# Fitting a minibinder to the helix and strands of YqfC

How do you cover oily side chains when charged ones sit right beside them? That is the problem posed by the sporulation protein YqfC, from the Terrabacteria group. Its site spans a helix, several strands and their loops, mixing nonpolar groups that favor burial with charges that need water or a partner.

Our target: MKKVKGFFSKVNEVKDEMFLNVEKITILNRKQVFIQNYDEVEEIKEEYIKLRNIVVTGKLLRIKTIIKYFLEIVGDIEDIKLLGDKNE

Our starting binder, 94 residues long: SKKEERIKELIEIIEAIIQAIKELIPILKYYLDQLGEYLKVLPKTEEGSDDRQFIENQIMETKAKIARTINLIIEGLNLTIELIKELIEVIENN

Computed backbone of the complex, before any changes:
């Protein structure tokens, strides 16, 4: 059943994209960072903004836009650190 | 028997496809909600700005994900129909 295997493969791709590893970070001109599918904003300071999995460090940082599906950080972006499990 | 084994196999595959379709429904709802939220943000962005282009790109990507998910649900339904027809043939044919 080649059609059936292809169907389930596509279903798994959709599920993986949705639930497991669809976190997207877009950086523009050291001034703007868009973080899609962010988990939780833990701390907001001028010098760093911490999410569960990501720390954005810089100067005069603020959240310009925050909705259910993405947030936008603006300011002087200096560092983006990825915090996360190493496959465990 | 081989006939009984084939019938059991087809039923199990049909059940798995239906379960996959059920799992796609909340994913489709998620993308539809996401599209709605991006559409609410779009008019708040200035034409020609980087913010506007980012949101427009997200709308385009979300629409594509919606279409892909719908097409996959349809594919699963069509496969279910094909397998049910095969199941009937196996039961009626010796």
């Amino acid at each position: 059943m080649k059609k059936v295997k292809g169907f389930f493969s596509k279903v798994n791709e959709v599920k993986d994209e949705m639930f497991l590893n669809v976190e997207k970070i877009t950086i523009l001109n050291r001034k703007q960072v868009f973080i899609q599918n962010y988990d939780e904003v833990e701390e907001i300071k001028e010098e760093y903004i911490k999410l569960r999995n990501i720390v954005v460090t810089g100067k005069l940082l603020r959240i310009k836009t925050i909705i259910k599906y993405f947030l936008e950080i603006v300011g002087d972006i200096e560092d983006i650190k990825l915090l996360g499990d190493k496959n465990e | 028997s081989k006939k009984e084994e084939r019938i059991k196999e087809l039923i199990e595959i049909i059940e798995a496809i239906i379960q996959a379709i059920k799992e796609l429904i909340p994913i489709l709802k998620y993308y539809l909600d996401q599209l709605g939220e991006y559409l609410k943000v779009l008019p708040k962005t200035e034409e020609g700005s980087d913010d506007r282009q980012f949101i427009e790109n997200q709308i385009m990507e979300t629409k594509a994900k919606i279409a892909r998910t719908i097409n996959l649900i349809i594919e699963g339904l069509n496969l279910t129909i094909e397998l049910i027809k095969e199941l009937i043939e196996v039961i009626e044919n010796n």

Every structure and effect I describe comes from computer prediction, with nothing measured. Each variant is built on the best design so far, which I call the template.

## Along the target's helix

We begin with A16L+R68Q. Binder Ala16 rests on target Phe8, and Arg68 forms a salt bridge with target Glu17. With these mutations, predicted affinity holds steady. Leu16 keeps the same partner while Gln68 meets target Val14, so the bridge seems replaceable.

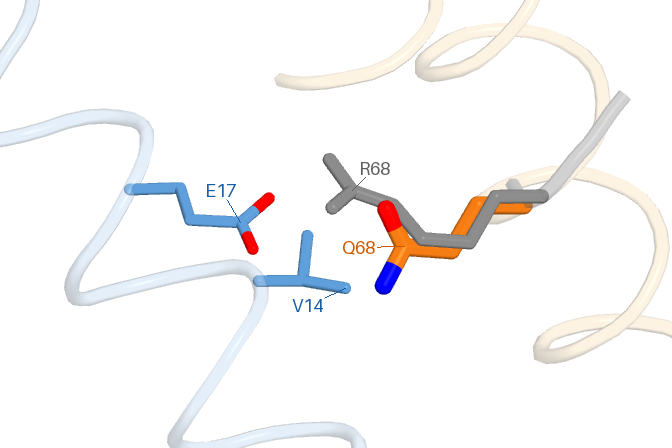
R68Q near target Val14 and Glu17, with the old side chain gray, the new one orange and target residues blue. These views use one predicted model apiece and draw its polar contacts as dashes; the text goes by what most predictions agree on, which may be fewer bonds.

In R6Q+I27L, binder Arg6 has no lasting contact, while Ile27 lies against target Val14, Lys15 and Met18. The pair neither helps nor hurts modelled binding. Leu27 retains only Met18, which suggests some tolerance for reshaping here.

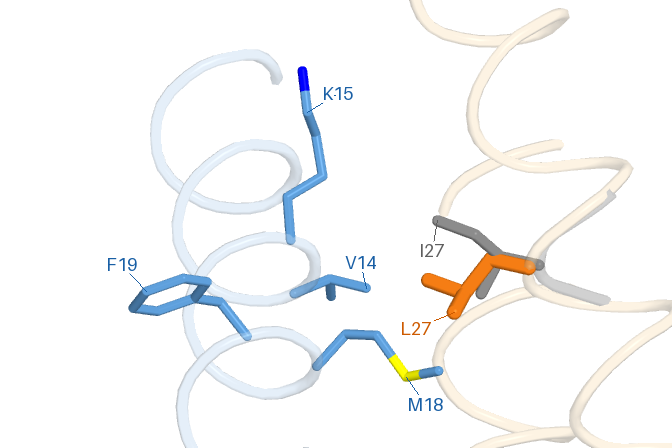
I27L with target Val14, Lys15, Met18 and Phe19.

I27W+Q34F+Q58N+E86Y revisits binder Ile27. Of the others, Gln34 touches target Tyr69, Gln58 hydrogen-bonds to target Gln36, and Glu86 grazes target Met1. This variant is a weaker predicted binder than the template. Trp27 trades the old partners for target Leu20, and neighboring binder residues lose contact with target Phe8, Val11 and Met18. The bulky ring may disturb the fit, though it is not tested alone.

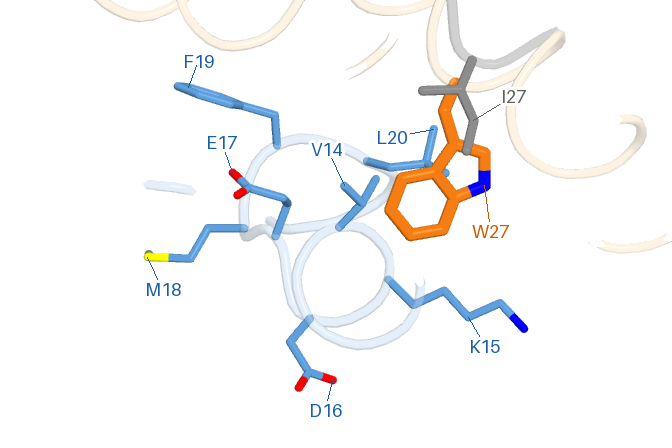
I27W beside the target stretch from Val14 to Leu20.

## Across to the strands

Now take Q34E+D51Q+T69V+L72I. Binder Asp51 hydrogen-bonds to target Gln32 and pairs with Lys64, but sits near the like-charged Glu72. Binder Gln34 touches target Tyr69, Thr69 skims target Val14, and Leu72 covers target Phe7, Lys10 and Val11. Computed affinity stays level. Gln51 hydrogen-bonds to target Thr65 and Glu72, perhaps offsetting the lost salt bridge.

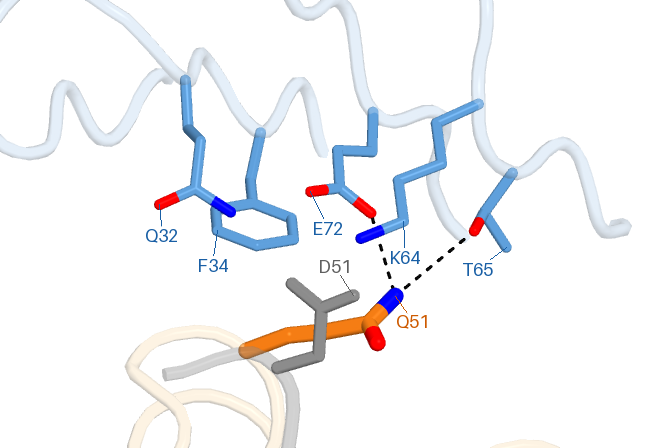
D51Q among target Gln32, Phe34, Lys64, Thr65 and Glu72.

D51K+Q58E reverses the charge of that same aspartate and acidifies binder Gln58, the partner of target Gln36. It helps predicted binding and becomes the template. Lys51 bridges to target Glu72, hydrogen-bonds to Thr65 and lies along Phe34 and Phe70. Glu58 keeps Gln36 and adds a bridge to target Lys24. Matching charges probably explains the gain, though we cannot divide the credit.

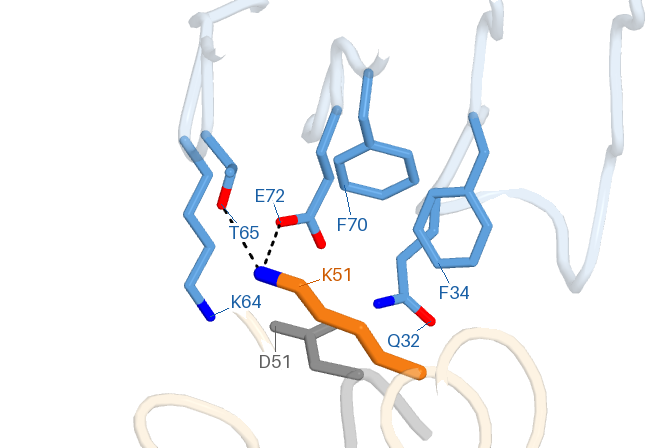
D51K among target Phe34, Lys64, Thr65, Phe70 and Glu72.

Next is I17L+D50Q+F54Q+E75P. Binder Ile17 contacts target Phe7 and Phe8, and Asp50 brushes target Leu28 and Asn29. Binder Phe54 spans target Thr26, Phe34, Gln36 and Phe70, while Glu75 meets target Phe7 and bridges to Lys10. We get a weaker modelled binder. Gln54 gives up Thr26 and Phe70, and Pro75 loses its contacts. Lost aromatic packing could be responsible, as could proline in a helix.

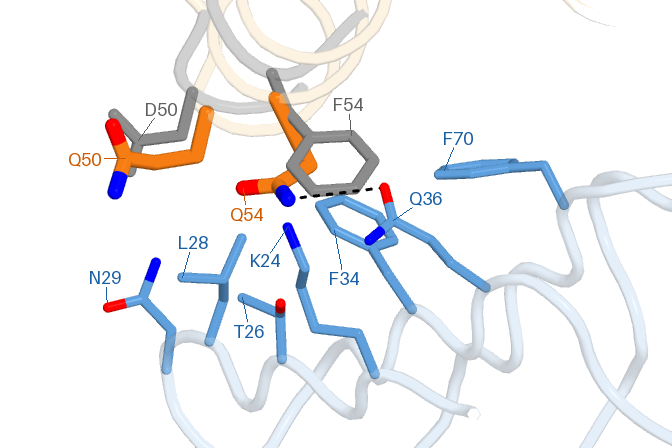
F54Q and D50Q with target Thr26, Leu28, Asn29, Phe34, Gln36 and Phe70.

## Around target Phe7 and the loops

In I17W+Y31F+L72Q+E75Q, binder Ile17, Leu72 and Glu75 all start against target Phe7, with Tyr31 on target Met18. Predicted affinity falls sharply. Trp17 reaches further, to target Lys3 and Val4, but Phe31 lets go of Met18, and binder positions 20, 72, 75 and 79 lose Phe7. Disrupted packing around that ring is a plausible cause.

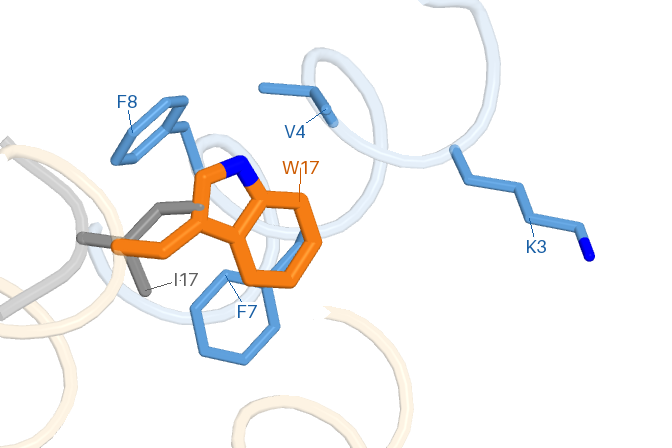
I17W with target Lys3, Val4, Phe7 and Phe8.

V41R+E82Y replaces binder Val41, which touches target Ile67, and Glu82, which bridges to target Lys3. The pair hurts computed binding. Arg41 still reaches Ile67, while Tyr82 exchanges the bridge for contact with target Met1. Putting charge against a nonpolar residue may cost something, and so may losing the ion pair.

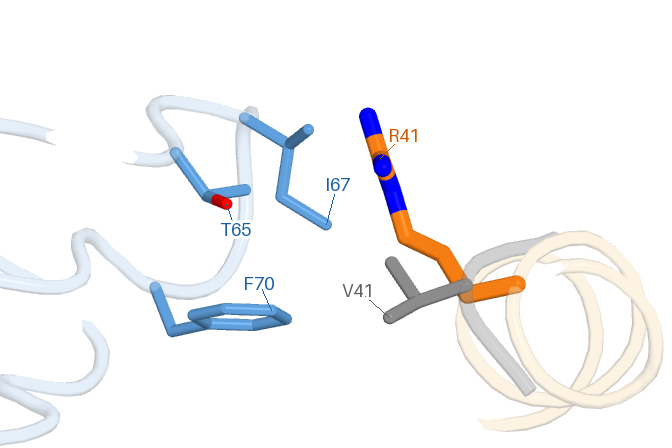
V41R near target Thr65, Ile67 and Phe70.

Consider Y31W+Q34S+E75W+L83F. Binder Tyr31 sits on target Met18, Gln34 engages target Asn37 and Tyr69, Glu75 meets target Phe7 and Lys10, and Leu83 grazes target Val4. The variant is comparable to the template in predicted binding. Trp31 keeps Met18, Phe83 settles on Val4, and Trp75 covers target Gly6 and Phe7. New packing may compensate for the missing Lys10 bridge.

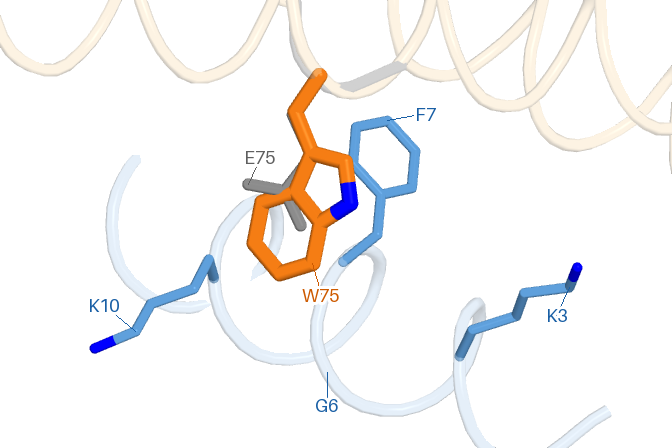
E75W with target Lys3, Gly6, Phe7 and Lys10.

With L24I+G76V, we alter binder Leu24, lying on target Val11 and Val14, and Gly76, just within reach of target Phe7. Expected affinity drops. Val76 now contacts Phe7, but Ile24 misses Val14. Branching closer to the backbone may suit position 24 poorly, or valine may crowd the space glycine left.

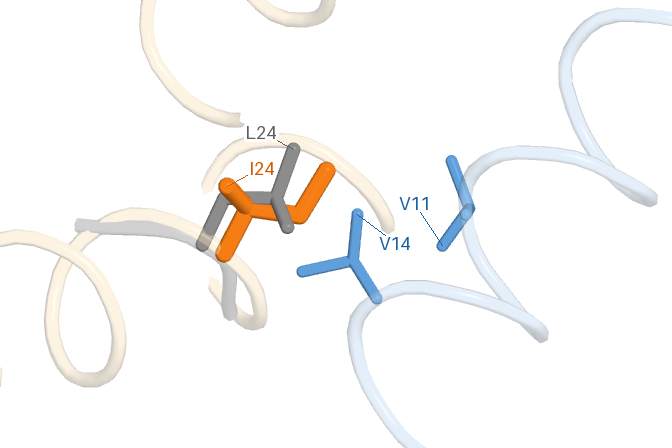
L24I facing target Val11 and Val14.

L72V+L77Q shortens binder Leu72, on target Phe7, Lys10 and Val11, and changes Leu77, which has no regular target partner. Modelled binding is neither helped nor hurt. Val72 keeps the same partners, so a smaller hydrophobic group appears sufficient.

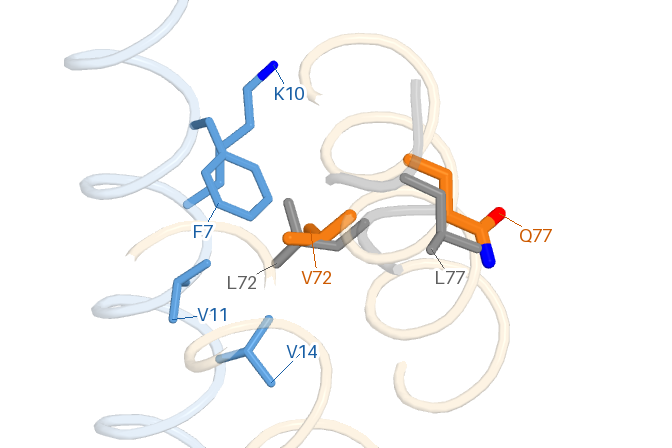
L72V and L77Q, shown with target Phe7, Lys10, Val11 and Val14.

In D33N+E75I, each original side chain forms a salt bridge: binder Asp33 with target Lys68, and Glu75 with target Lys10. Asp33 also hydrogen-bonds to target Tyr69. The result is a weaker predicted binder. Those interactions vanish, and Ile75 hardly reaches target Phe7. Unlike the earlier tryptophan, it seems to offer little in exchange.

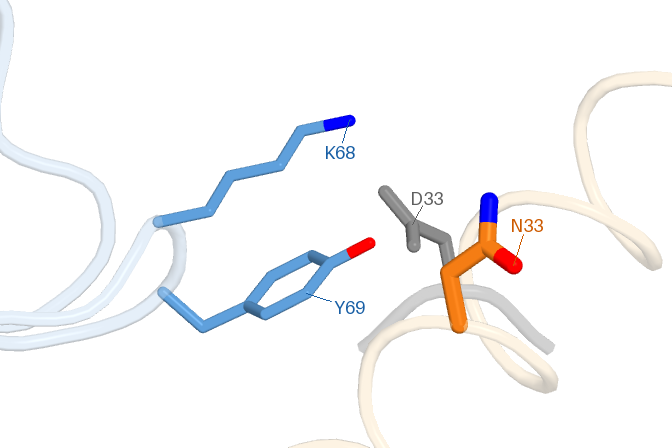
D33N beside target Lys68 and Tyr69.

Now Y30V+E37S+E47P+L72V. Binder Tyr30 touches target Met18 and Tyr69 and hydrogen-bonds to Asn37. Binder Glu37 lies on target Lys68 and Tyr69, Glu47 sits in a loop without steady contact, and Leu72 covers target Phe7, Lys10 and Val11. Predicted affinity rises, and this becomes the template. Val30 keeps Met18, Ser37 hydrogen-bonds to the backbone of target Lys68, and binder Gln34 gains a bond to target Asn21. Smaller side chains may let the loops nestle better, and proline may stiffen the binder. L72V made no evident difference in its earlier pairing, so the others are likelier contributors.

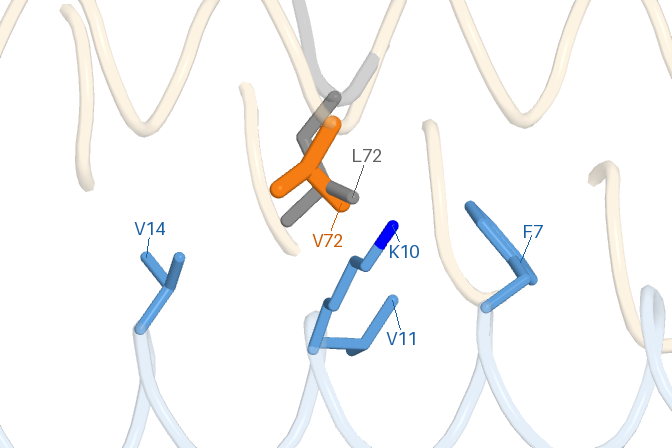
L72V with target Phe7, Lys10, Val11 and Val14.

## The nonpolar faces of helix and strands

E9I+L24V+F54L+L79H changes binder Glu9, which has no stable contact, Leu24 on target Val11 and Val14, Phe54 on the target's strands, and Leu79 on target Lys3 and Phe7. It hurts computed binding badly. His79 keeps its partners, but Val24 loses Val14, and Leu54 loses target Gln36 and Phe70. Being hydrophobic is apparently not enough without the reach.

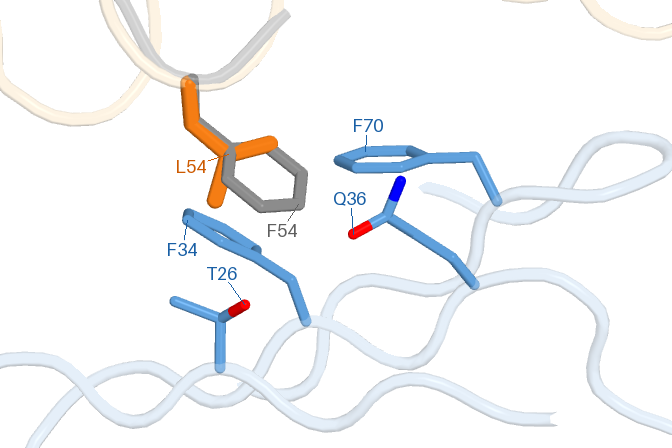
F54L over target Thr26, Phe34, Gln36 and Phe70.

In I21Y+F54H, binder Ile21 only skims target Phe7, while Phe54 again covers the strands. This is a far weaker predicted binder. Tyr21 engages Phe7, but His54 has no lasting contact and the binder shifts position. A more polar ring may fail to anchor it, although tyrosine could also drive the move.

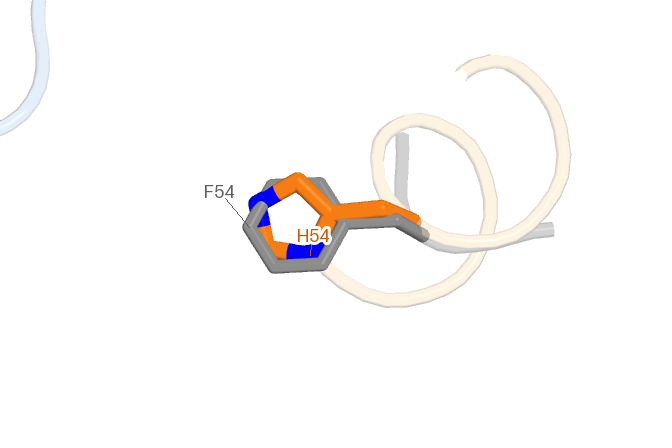
F54H, with the old binder laid onto the new pose and no target residue near enough to draw.

L24F+V41T enlarges binder Leu24, on target Val11 and Val14, and makes Val41, now against target Phe70, more polar. Modelled affinity falls steeply. Phe24 adds target Lys15 and Met18, yet binder Ala20 loses target Phe7 and Phe8, and Thr41 only grazes target Ile67. The ring may wedge the helices apart, so new contacts need not mean a better fit.

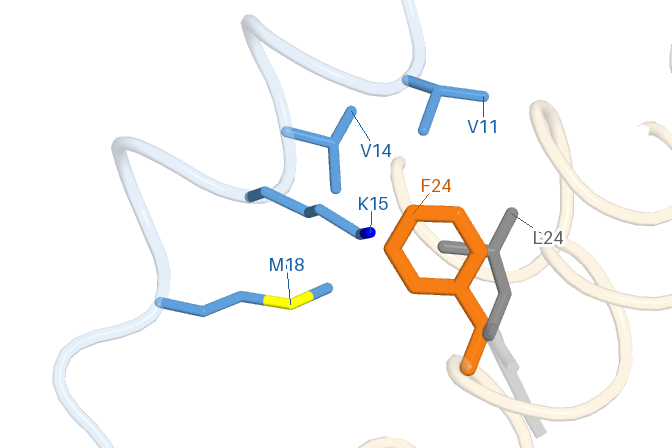
L24F with target Val11, Val14, Lys15 and Met18.

A20G+F54N removes the methyl group of binder Ala20 from target Phe7, Phe8 and Val11, and the ring of Phe54 from the strands. Predicted binding suffers greatly. Gly20 scarcely touches the target, Asn54 has no steady partner, and the binder is displaced. Both surfaces probably lose their grip, and glycine may also loosen the binder's helix.

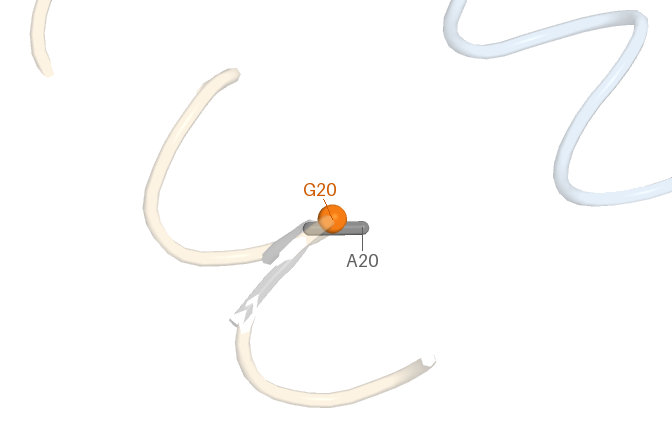
A20G, with the old binder overlaid on the new pose and no target residue close enough to show.

## What this target wants

The best design carries Y30V+E37S+E47P+D51K+Q58E+L72V. It is predicted to bind far better than the start, with a confidently modelled interface.

Its sequence: SKKEERIKELIEIIEAIIQAIKELIPILKVYLDQLGSYLKVLPKTEPGSDKRQFIENEIMETKAKIARTINVIIEGLNLTIELIKELIEVIENN

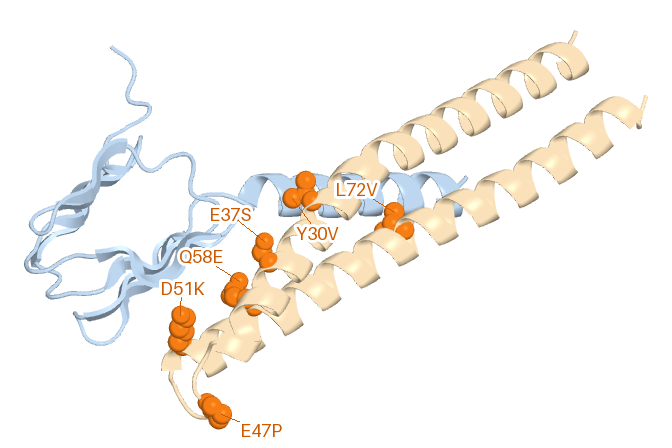
The final complex, target pale blue and binder pale orange, with side chains that differ from the start as orange spheres.

Against the target's helix, the predictions favor a closely fitted nonpolar surface: binder Ile17, Ala20, Leu24, Ile27 and Leu79, with valine or a similar aliphatic residue at 72. On the strands they favor binder Phe54, with Lys51 and Glu58 answering target Glu72 and Lys24. Near the loops, they favor compact Val30 and Ser37, adopted together with Pro47, and keeping Asp33 and Val41.

They argue against replacing binder Leu24 or Phe54, since every variant that does so fares worse, although always alongside other mutations. They also caution against tryptophan at 17 or 27, polar groups at 41 or 72, and giving up salt bridges without good packing in return.